Scientist: Which surface of the target does this nanobody cover?

Colleague: A largely helical patch with neighboring loops, mixing hydrophobic and polar side chains, on a uracil-DNA glycosylase-like domain-containing protein from Pseudomonadota. All structures and binding effects here are computed, not measured.

Scientist: The target sequence is MVHIYSFNPVSNADARILILGSMPGKKSLEQNQYYAHPSNVFWKLMGELINAHPHLPYAQRLEILKTSGIALWDVLAACERGESSLDSNIKEEAANNFAEFFAQHPHITQVFFNGSKAEQCFKKFVVDKQTLPSLELHRLPSTSPAHAGMRYADKLKAWRAALIP

The starting binder is DVQLVESGGGVVQPGGSLRLSCVASGYTGRFFLMGWYRQAPGKEREKVAHITILGLAKYADSAKGRFTISRDESKNTVYLQMNSLRPEDTAAYYCRADIVANSDAYWGQGTLVTVSS

The two are predicted to dock like this:
């Protein structure tokens, strides 16, 4: 039985948009960094869109995100990874406290889901379960290597259209 | 070589308006940050406004409500629309552009704004 926990948000109070994944992947948990898998194109996209190039130190890439007006987080705070058979999982998934988060980030008006899982989790566990401000919700093509059917150029086009005003 | 060229300065009466422009050349990518600073005689250079690559604008308290920063990515240009000008706004105005935050900053030569009756 393995309990996994998502990272703290990357943000400052001036953030205008929030990018959400569902939960950190295995490589990200191992390295304690958002989107650490070498085949995840998130940082390649951020390099092209906001100059947070993958070759920069991780801490600098996070500062570029925050200064640009982007907050970064995941929908799920914790989940139980039941690799062995268990007849009961009391809580398999628990969402982060978004009501509190948006109260601390009053300028966020747009949320972009990195893939459909993040959107599904947010709708299931957060919408109508927490008191939220007025938000525009948008799904973007996943940066995960599991979403390899869409060409990188098409992912870039979608992410650029969403993030660049 | 990256070059920033400001224009639009001049002499204007109190309450008047001016629009500053700064055109960047010598770089084919997008600047992470573009902004305006000013320096009055005998004072330190101070930030007036900046705008990020994603369009997030921030203003000094002295500029809020009177000045608007914007950028046109197709022309590599940043603008400062200055309304309700006061004698205290008299300064040399300098354009700044950063390719990466706090790492690859470039400055223009400045354009003079004089607000006098």
């Amino acid at each position: 039985m393995v309990h996994i926990y998502s990272f703290n948000p990357v943000s400052n109070a001036d953030a205008r948009i929030l990018i959400l994944g569902s939960m950190p992947g295995k490589k990200s948990l191992e390295q304690n960094q958002y989107y650490a898998h070498p085949s995840n194109v998130f940082w390649k996209l951020m390099g092209e869109l906001i100059n947070a190039h993958p070759h920069l130190p991780y801490a600098q890439r996070l500062e570029i995100l925050k200064t640009s007006g982007i907050a970064l987080w995941d929908v799920l705070a914790a989940c139980e990874r039941g690799e062995s058979s268990l007849d009961s999982n009391i809580k398999e998934e628990a969402a982060n406290n978004f009501a509190e988060f948006f109260a601390q980030h009053p300028h966020i008006t747009q949320v972009f889901f990195n893939g459909s899982k993040a959107e599904q989790c947010f709708k299931k566990f957060v919408v109508d379960k927490q008191t939220l401000p007025s938000l525009e919700l948008h799904r973007l093509p996943s940066t995960s290597p599991a979403h390899a059917g869409m060409r990188y150029a098409d992912k870039l086009k979608a992410w650029r259209a969403a993030l660049i005003p | 070589d990256v070059q920033l060229v400001e224009s639009g300065g001049g002499v204007v009466q109190p309450g008047g308006s001016l629009r500053l422009s700064c055109v960047a050349s010598g770089y084919t990518g997008r600047f992470f940050l573009m902004g305006w600073y000013r320096q009055a005689p005998g004072k330190e250079r101070e930030k007036v406004a900046h705008i990020t690559i994603l369009g997030l604008a921030k203003y000094a308290d002295s500029a809020k409500g009177r000045f608007t920063i914007s950028r046109d990515e197709s022309k590599n240009t940043v603008y400062l629309q200055m309304n309700s000008l006061r004698p205290e706004d008299t300064a040399a105005y300098y354009c700044r552009a950063d390719i990466v935050a706090n790492s690859d900053a470039y400055w223009g030569q400045g354009t003079l704004v004089t607000v006098s009756s």

Numbering runs sequentially along each chain, with no antibody scheme. In the binder's CDR1, Phe32 rests against target Ile64, Thr67 and Ser68. If I order F32L, should I expect better or worse binding?

Colleague: Better, by prediction, so it becomes the working design. Leu32 keeps those partners, while binder Leu33 reaches target Thr67, Leu54 reaches target Ile164, and Ala57 makes a backbone hydrogen bond to target Arg16. The smaller side chain may let the binder settle closer.

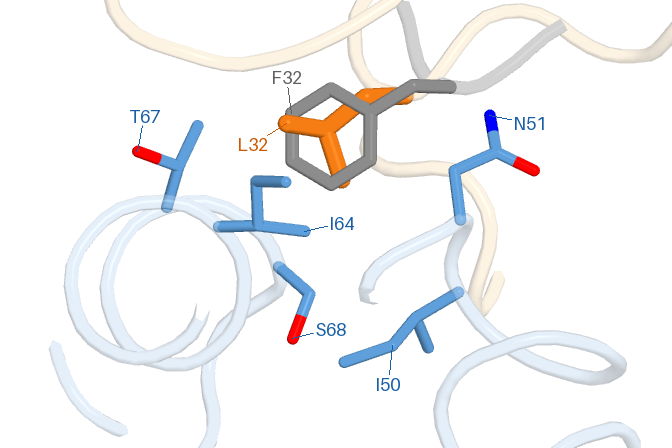
F32L beside target Ile64, Thr67 and Ser68, with the old side chain gray, the new one orange and target residues blue. The close-ups each come from a single predicted structure, whose polar contacts are dashed; the discussion ignores those that don't recur across predictions.

Scientist: Ala101 in CDR3 sits against target Glu63 and Ile64. Is A101G predicted to bind more strongly?

Colleague: No, far more weakly, and no reliable bound arrangement emerges. Glycine removes the methyl group and loosens the backbone, and either could unsettle the loop.

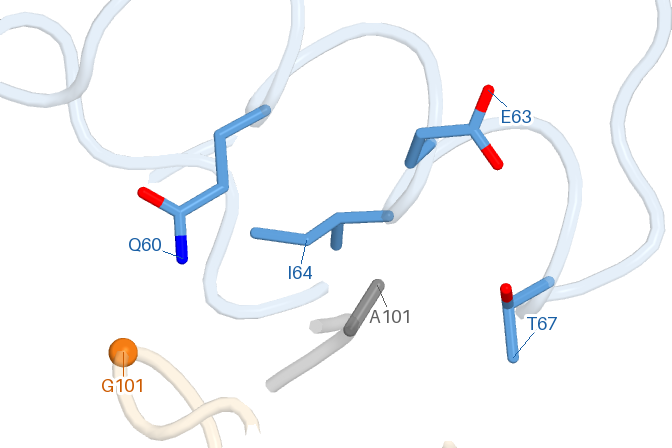
A101G overlaid on the earlier pose, near target Glu63 and Ile64.

Scientist: Asp98 in CDR3 has no lasting contact with the target. Weaker or stronger with D98E?

Colleague: Much weaker in the prediction, with the binder's placement uncertain. Target contacts don't explain it. Perhaps the shorter acid helps shape CDR3.

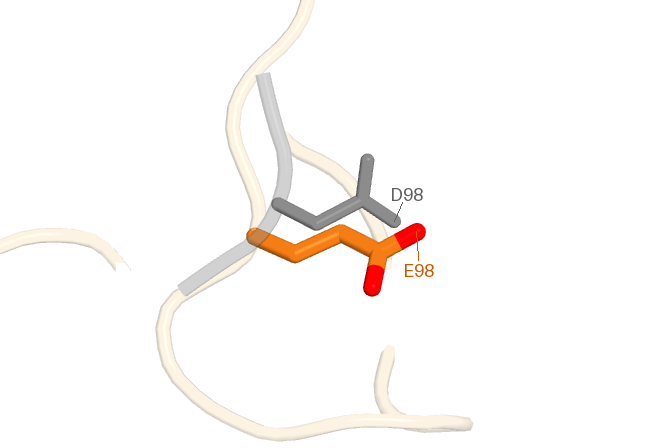
D98E, with no target residue close enough to draw.

Scientist: Thr52 in CDR2 lies against target Ser68 and hydrogen-bonds to its backbone. Is T52V a good or bad idea?

Colleague: Bad; predicted binding falls steeply, and there is no dependable pose. Valine has nearly threonine's shape but no hydroxyl, so the hydrogen bond probably matters.

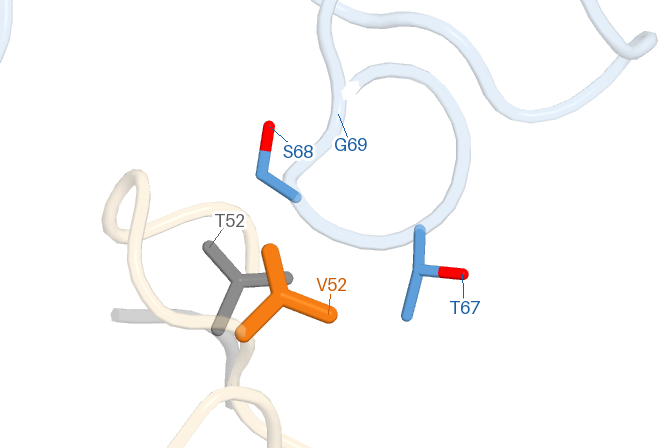
T52V overlaid on the earlier pose, near target Thr67, Ser68 and Gly69.

Scientist: Gly55 in CDR2 makes no consistent target contact. Would a G55R candidate bind better or worse?

Colleague: Far better, as modelled, and it is the new working design. Arg55 only grazes target Ile164 and Pro165, which hardly accounts for so large a gain. Its long, charged side chain may suit the target chain's end, where glycine offers nothing.

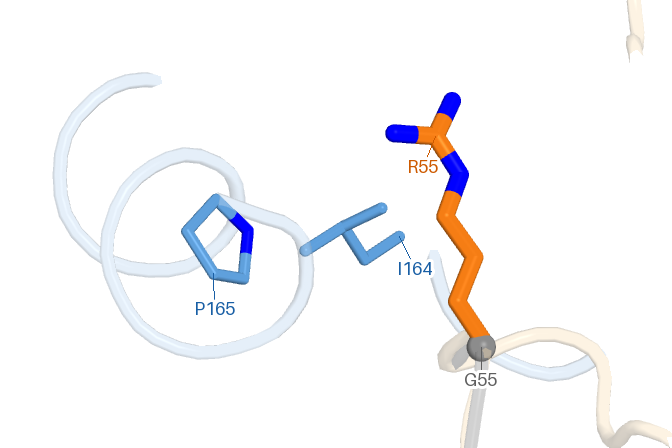
G55R near target Ile164 and Pro165.

Scientist: Also in CDR2, Ile53 leans on target Ile50, and Arg55 has those light contacts. Do I53F and R55W together strengthen predicted binding?

Colleague: No, they weaken it greatly and leave no trustworthy pose. The rings may crowd the loop, or losing arginine may hurt, but the pairing prevents blaming either mutation.

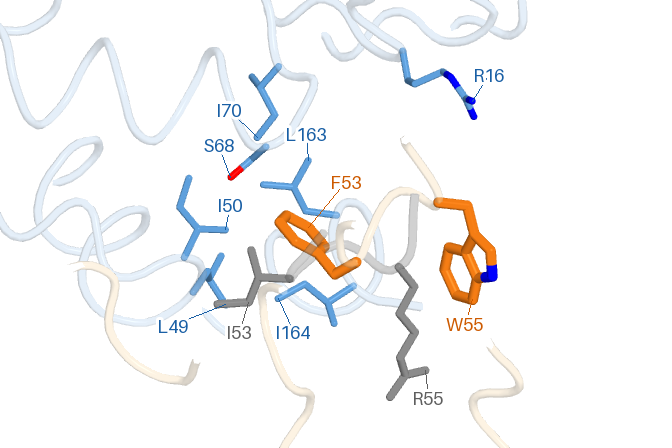
I53F and R55W near target Ile50, Leu163 and Ile164.

Scientist: Val100 in CDR3 contacts target Ile64. Weaker or stronger with V100T?

Colleague: Neither; it is predicted to be about level, so valine stays. Thr100 brushes target Gln60 and Ile64. Little seems to depend on valine's hydrophobic contact.

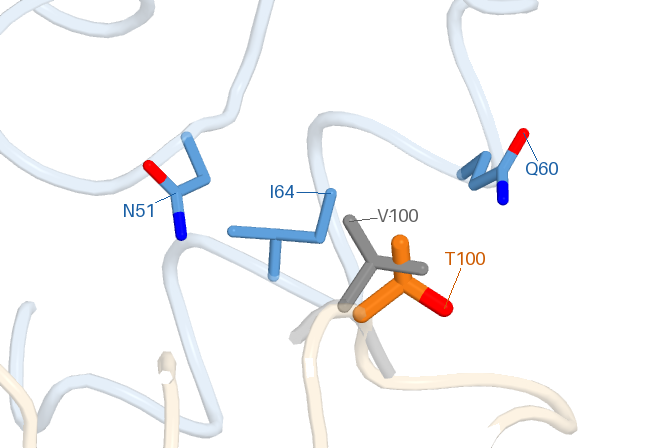
V100T near target Gln60 and Ile64.

Scientist: Phe31 in CDR1 just skims target Asn51. Good or bad idea to make F31N?

Colleague: Bad, with a large computed drop and no settled pose. Such a faint contact can't explain that. The ring may support the binder's own loops.

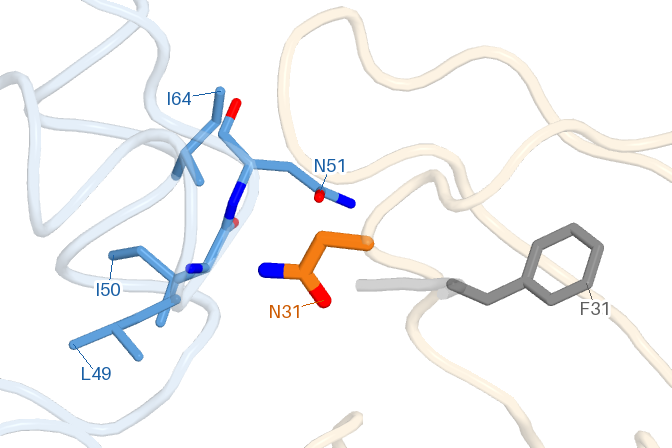
F31N overlaid on the earlier pose, near target Ile50 and Asn51.

Scientist: Asn102 in CDR3 lightly touches target Glu63. Would ordering N102D get me better or worse binding?

Colleague: Worse, the prediction says. Asp102 holds no regular target contact, plausibly because Glu63 repels its negative charge.

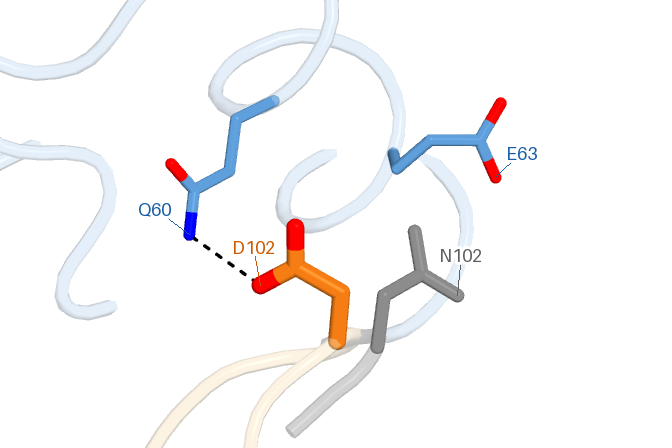
N102D near target Gln60 and Glu63.

Scientist: Back to binder Ala101, against target Glu63 and Ile64. Is A101K expected to bind more strongly?

Colleague: No, much more weakly. Lys101 forms a salt bridge with Glu63 but gives up the packing on Ile64. Taken with glycine, this suggests the spot wants a compact nonpolar contact that charge pairing can't replace.

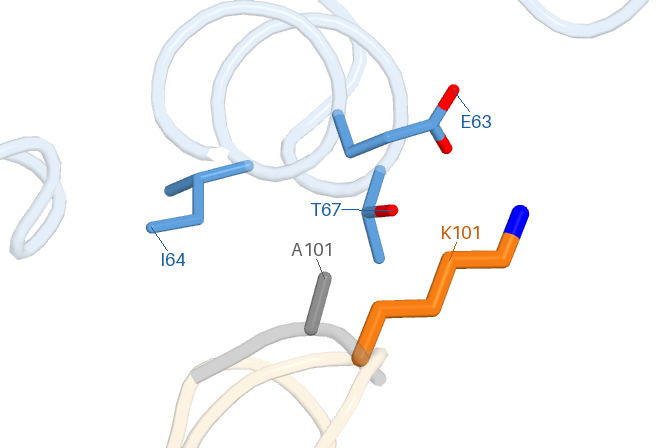
A101K near target Glu63, Ile64 and Thr67.

Scientist: Binder Val100 still rests on target Ile64. Weaker or stronger with V100F?

Colleague: Neither; modelled binding is comparable, and we keep valine. Phe100 spreads across the target's Asn51, Leu56 and Ile64 without evident benefit. With threonine also neutral, the position looks tolerant.

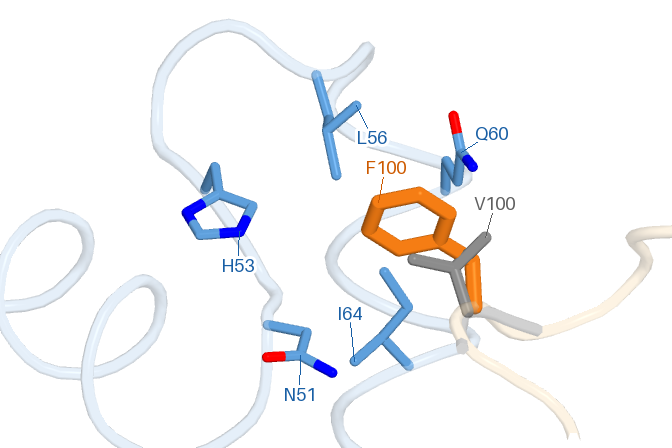
V100F near target Asn51, Leu56 and Ile64.

Scientist: And binder Phe31, with its faint touch on target Asn51: is F31I a good or bad idea?

Colleague: Bad; predicted affinity plunges, and the docking is again uncertain. Since isoleucine does poorly as well as asparagine, hydrophobicity alone seems insufficient. The ring's size or flatness may be needed.

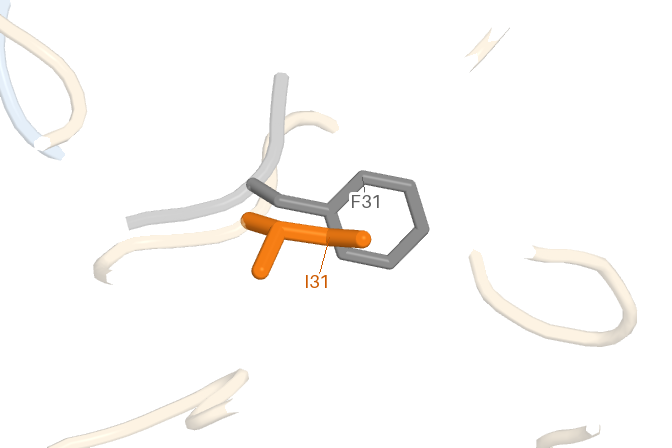
F31I, with no target residue within drawing range.

Scientist: Leu33 in CDR1 meets target Thr67. Better or worse if I choose L33Y?

Colleague: Far worse, by prediction. Tyr33 still meets Thr67, so the contacts leave the loss unexplained. The larger ring may fit poorly among the binder's loops.

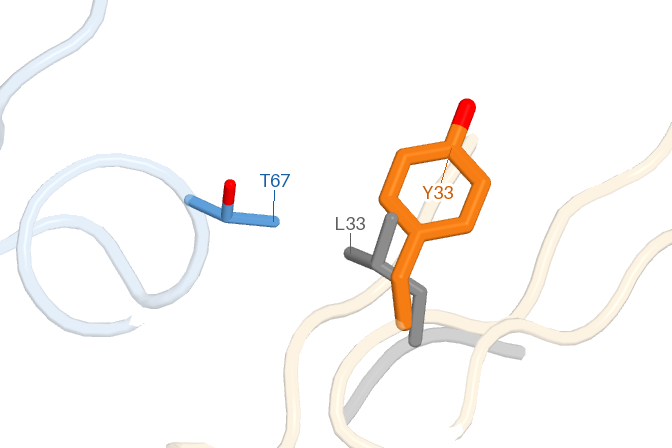
L33Y beside target Thr67.

Scientist: Binder Ile53 sits on target Ile50. Does I53L improve predicted binding?

Colleague: No, it lowers it sharply. Leu53 keeps Ile50, and binder Arg30 gains a hydrogen bond to target Asn51, but Arg30 loses one to the target's Leu49 backbone. Binder Leu32 also leaves target Ser68, and Ile99 loses its backbone bond to Asn51. Isoleucine's branching near the backbone may keep the loops aligned.

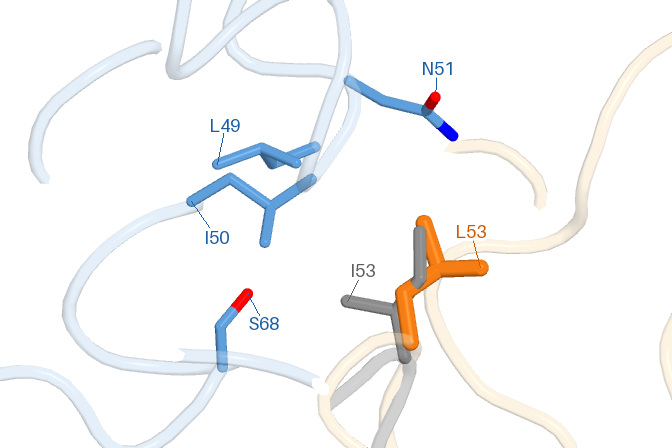
I53L near target Leu49, Ile50, Asn51 and Ser68.

Scientist: Lys58 in CDR2 lies against target Asp14 and forms a salt bridge with it. Weaker or stronger with K58Y?

Colleague: Stronger, as computed, so it joins the working design. Tyr58 hydrogen-bonds to the Asp14 backbone and lies against both Asp14 and target Arg16, while binder Leu56 picks up target Gly69. Broader packing probably outweighs the salt bridge, and removing a positive charge near Arg16 may help.

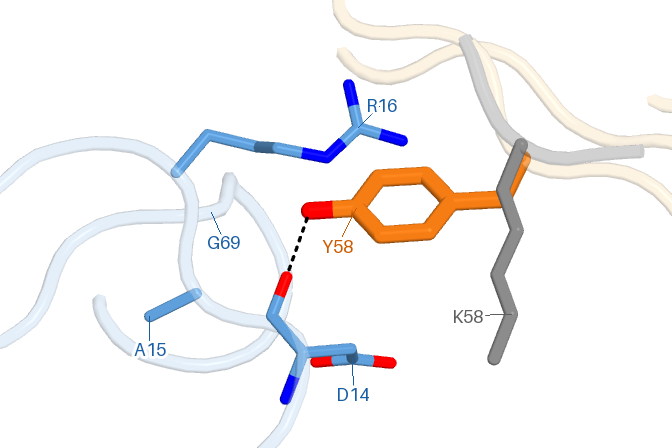
K58Y near target Asp14, Arg16 and Gly69.

Scientist: In CDR3, Ala101 touches target Glu63 and Ile64, while Ala105 has no stable target contact. Good or bad idea to combine A101P and A105G?

Colleague: Good; predicted affinity rises, and the working design takes both. Pro101 keeps alanine's partners and adds target Thr67, while Gly105 stays off the interface. Binder Ile99 loses its backbone bond to target Asn51, and Val100 leaves Ile64. Proline could supply compact packing and stiffness, but neither mutation is tested alone, so the credit goes to the pair.

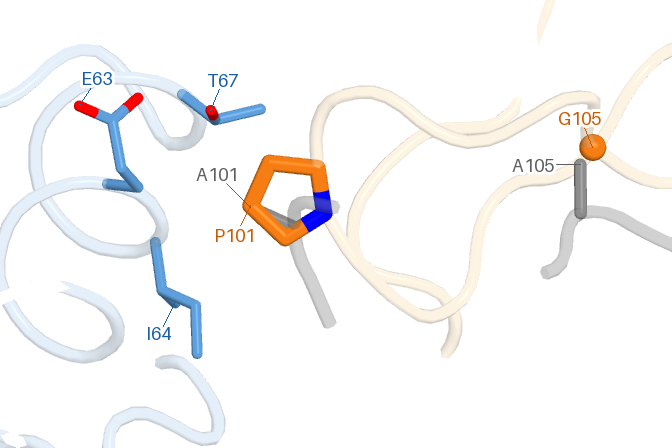
A101P and A105G, with target Glu63, Ile64 and Thr67.

Scientist: Leu54 in CDR2 nestles among target Ile50, Ser68, Ile70, Leu163 and Ile164. Would L54F bind better or worse?

Colleague: Much worse, in the prediction. Phe54 has the same neighbors, and binder Ile99 and Val100 recover the contacts just lost, but binder Arg30 loses its hydrogen bonds to the backbone of target Glu48 and Leu49. The ring may overfill the hollow and shift the binder.

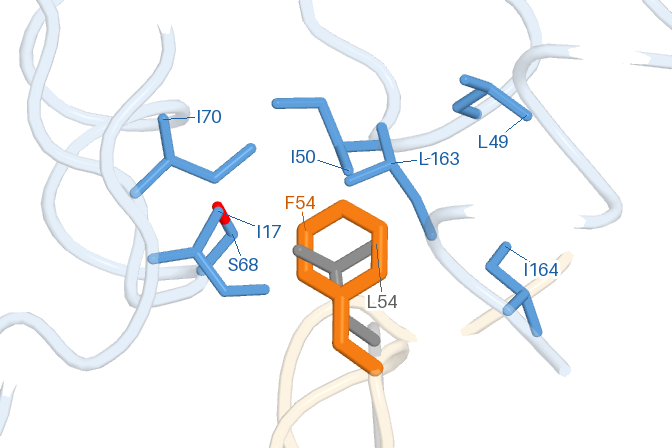
L54F among target Ile50, Ser68, Ile70, Leu163 and Ile164.

Scientist: Which candidate is best overall?

Colleague: The one carrying F32L, G55R, K58Y, A101P and A105G. It is predicted to bind far better than the starting binder, with a confidently modelled interface.

Its sequence is DVQLVESGGGVVQPGGSLRLSCVASGYTGRFLLMGWYRQAPGKEREKVAHITILRLAYYADSAKGRFTISRDESKNTVYLQMNSLRPEDTAAYYCRADIVPNSDGYWGQGTLVTVSS

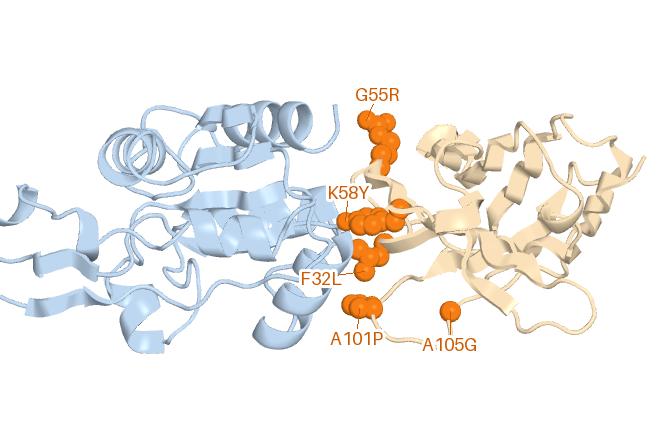
The final complex, with the target pale blue, the binder pale orange and mutated side chains as orange spheres.

Scientist: So what does this target want from a binder?

Colleague: The predictions favor closely fitted aliphatic side chains at the center: binder Ile53 on target Ile50, Leu54 in the adjoining hydrophobic hollow, and Leu32 and Leu33 along the helix bearing target Thr67. Position 101 appears to suit a compact nonpolar residue, with proline favored in combination with Gly105.

Around that core, they favor hydrogen bonds to the target's backbone: binder Thr52 to Ser68, Arg30 to Glu48 and Leu49, and Tyr58 to Asp14. In the final model, binder Arg55 also bonds to the backbone of target Pro165 and packs against Ile164. Binder Leu56 and Ala57 help hold the edge at target Arg16.

They favor keeping binder Phe31 and Asp98 despite little direct contact, while position 100 accepts both threonine and phenylalanine. They argue against aromatic rings at binder positions 32, 33 and 54, leucine at 53, losing the hydroxyl at 52, glycine or lysine at 101, and an acid at 102 beside target Glu63.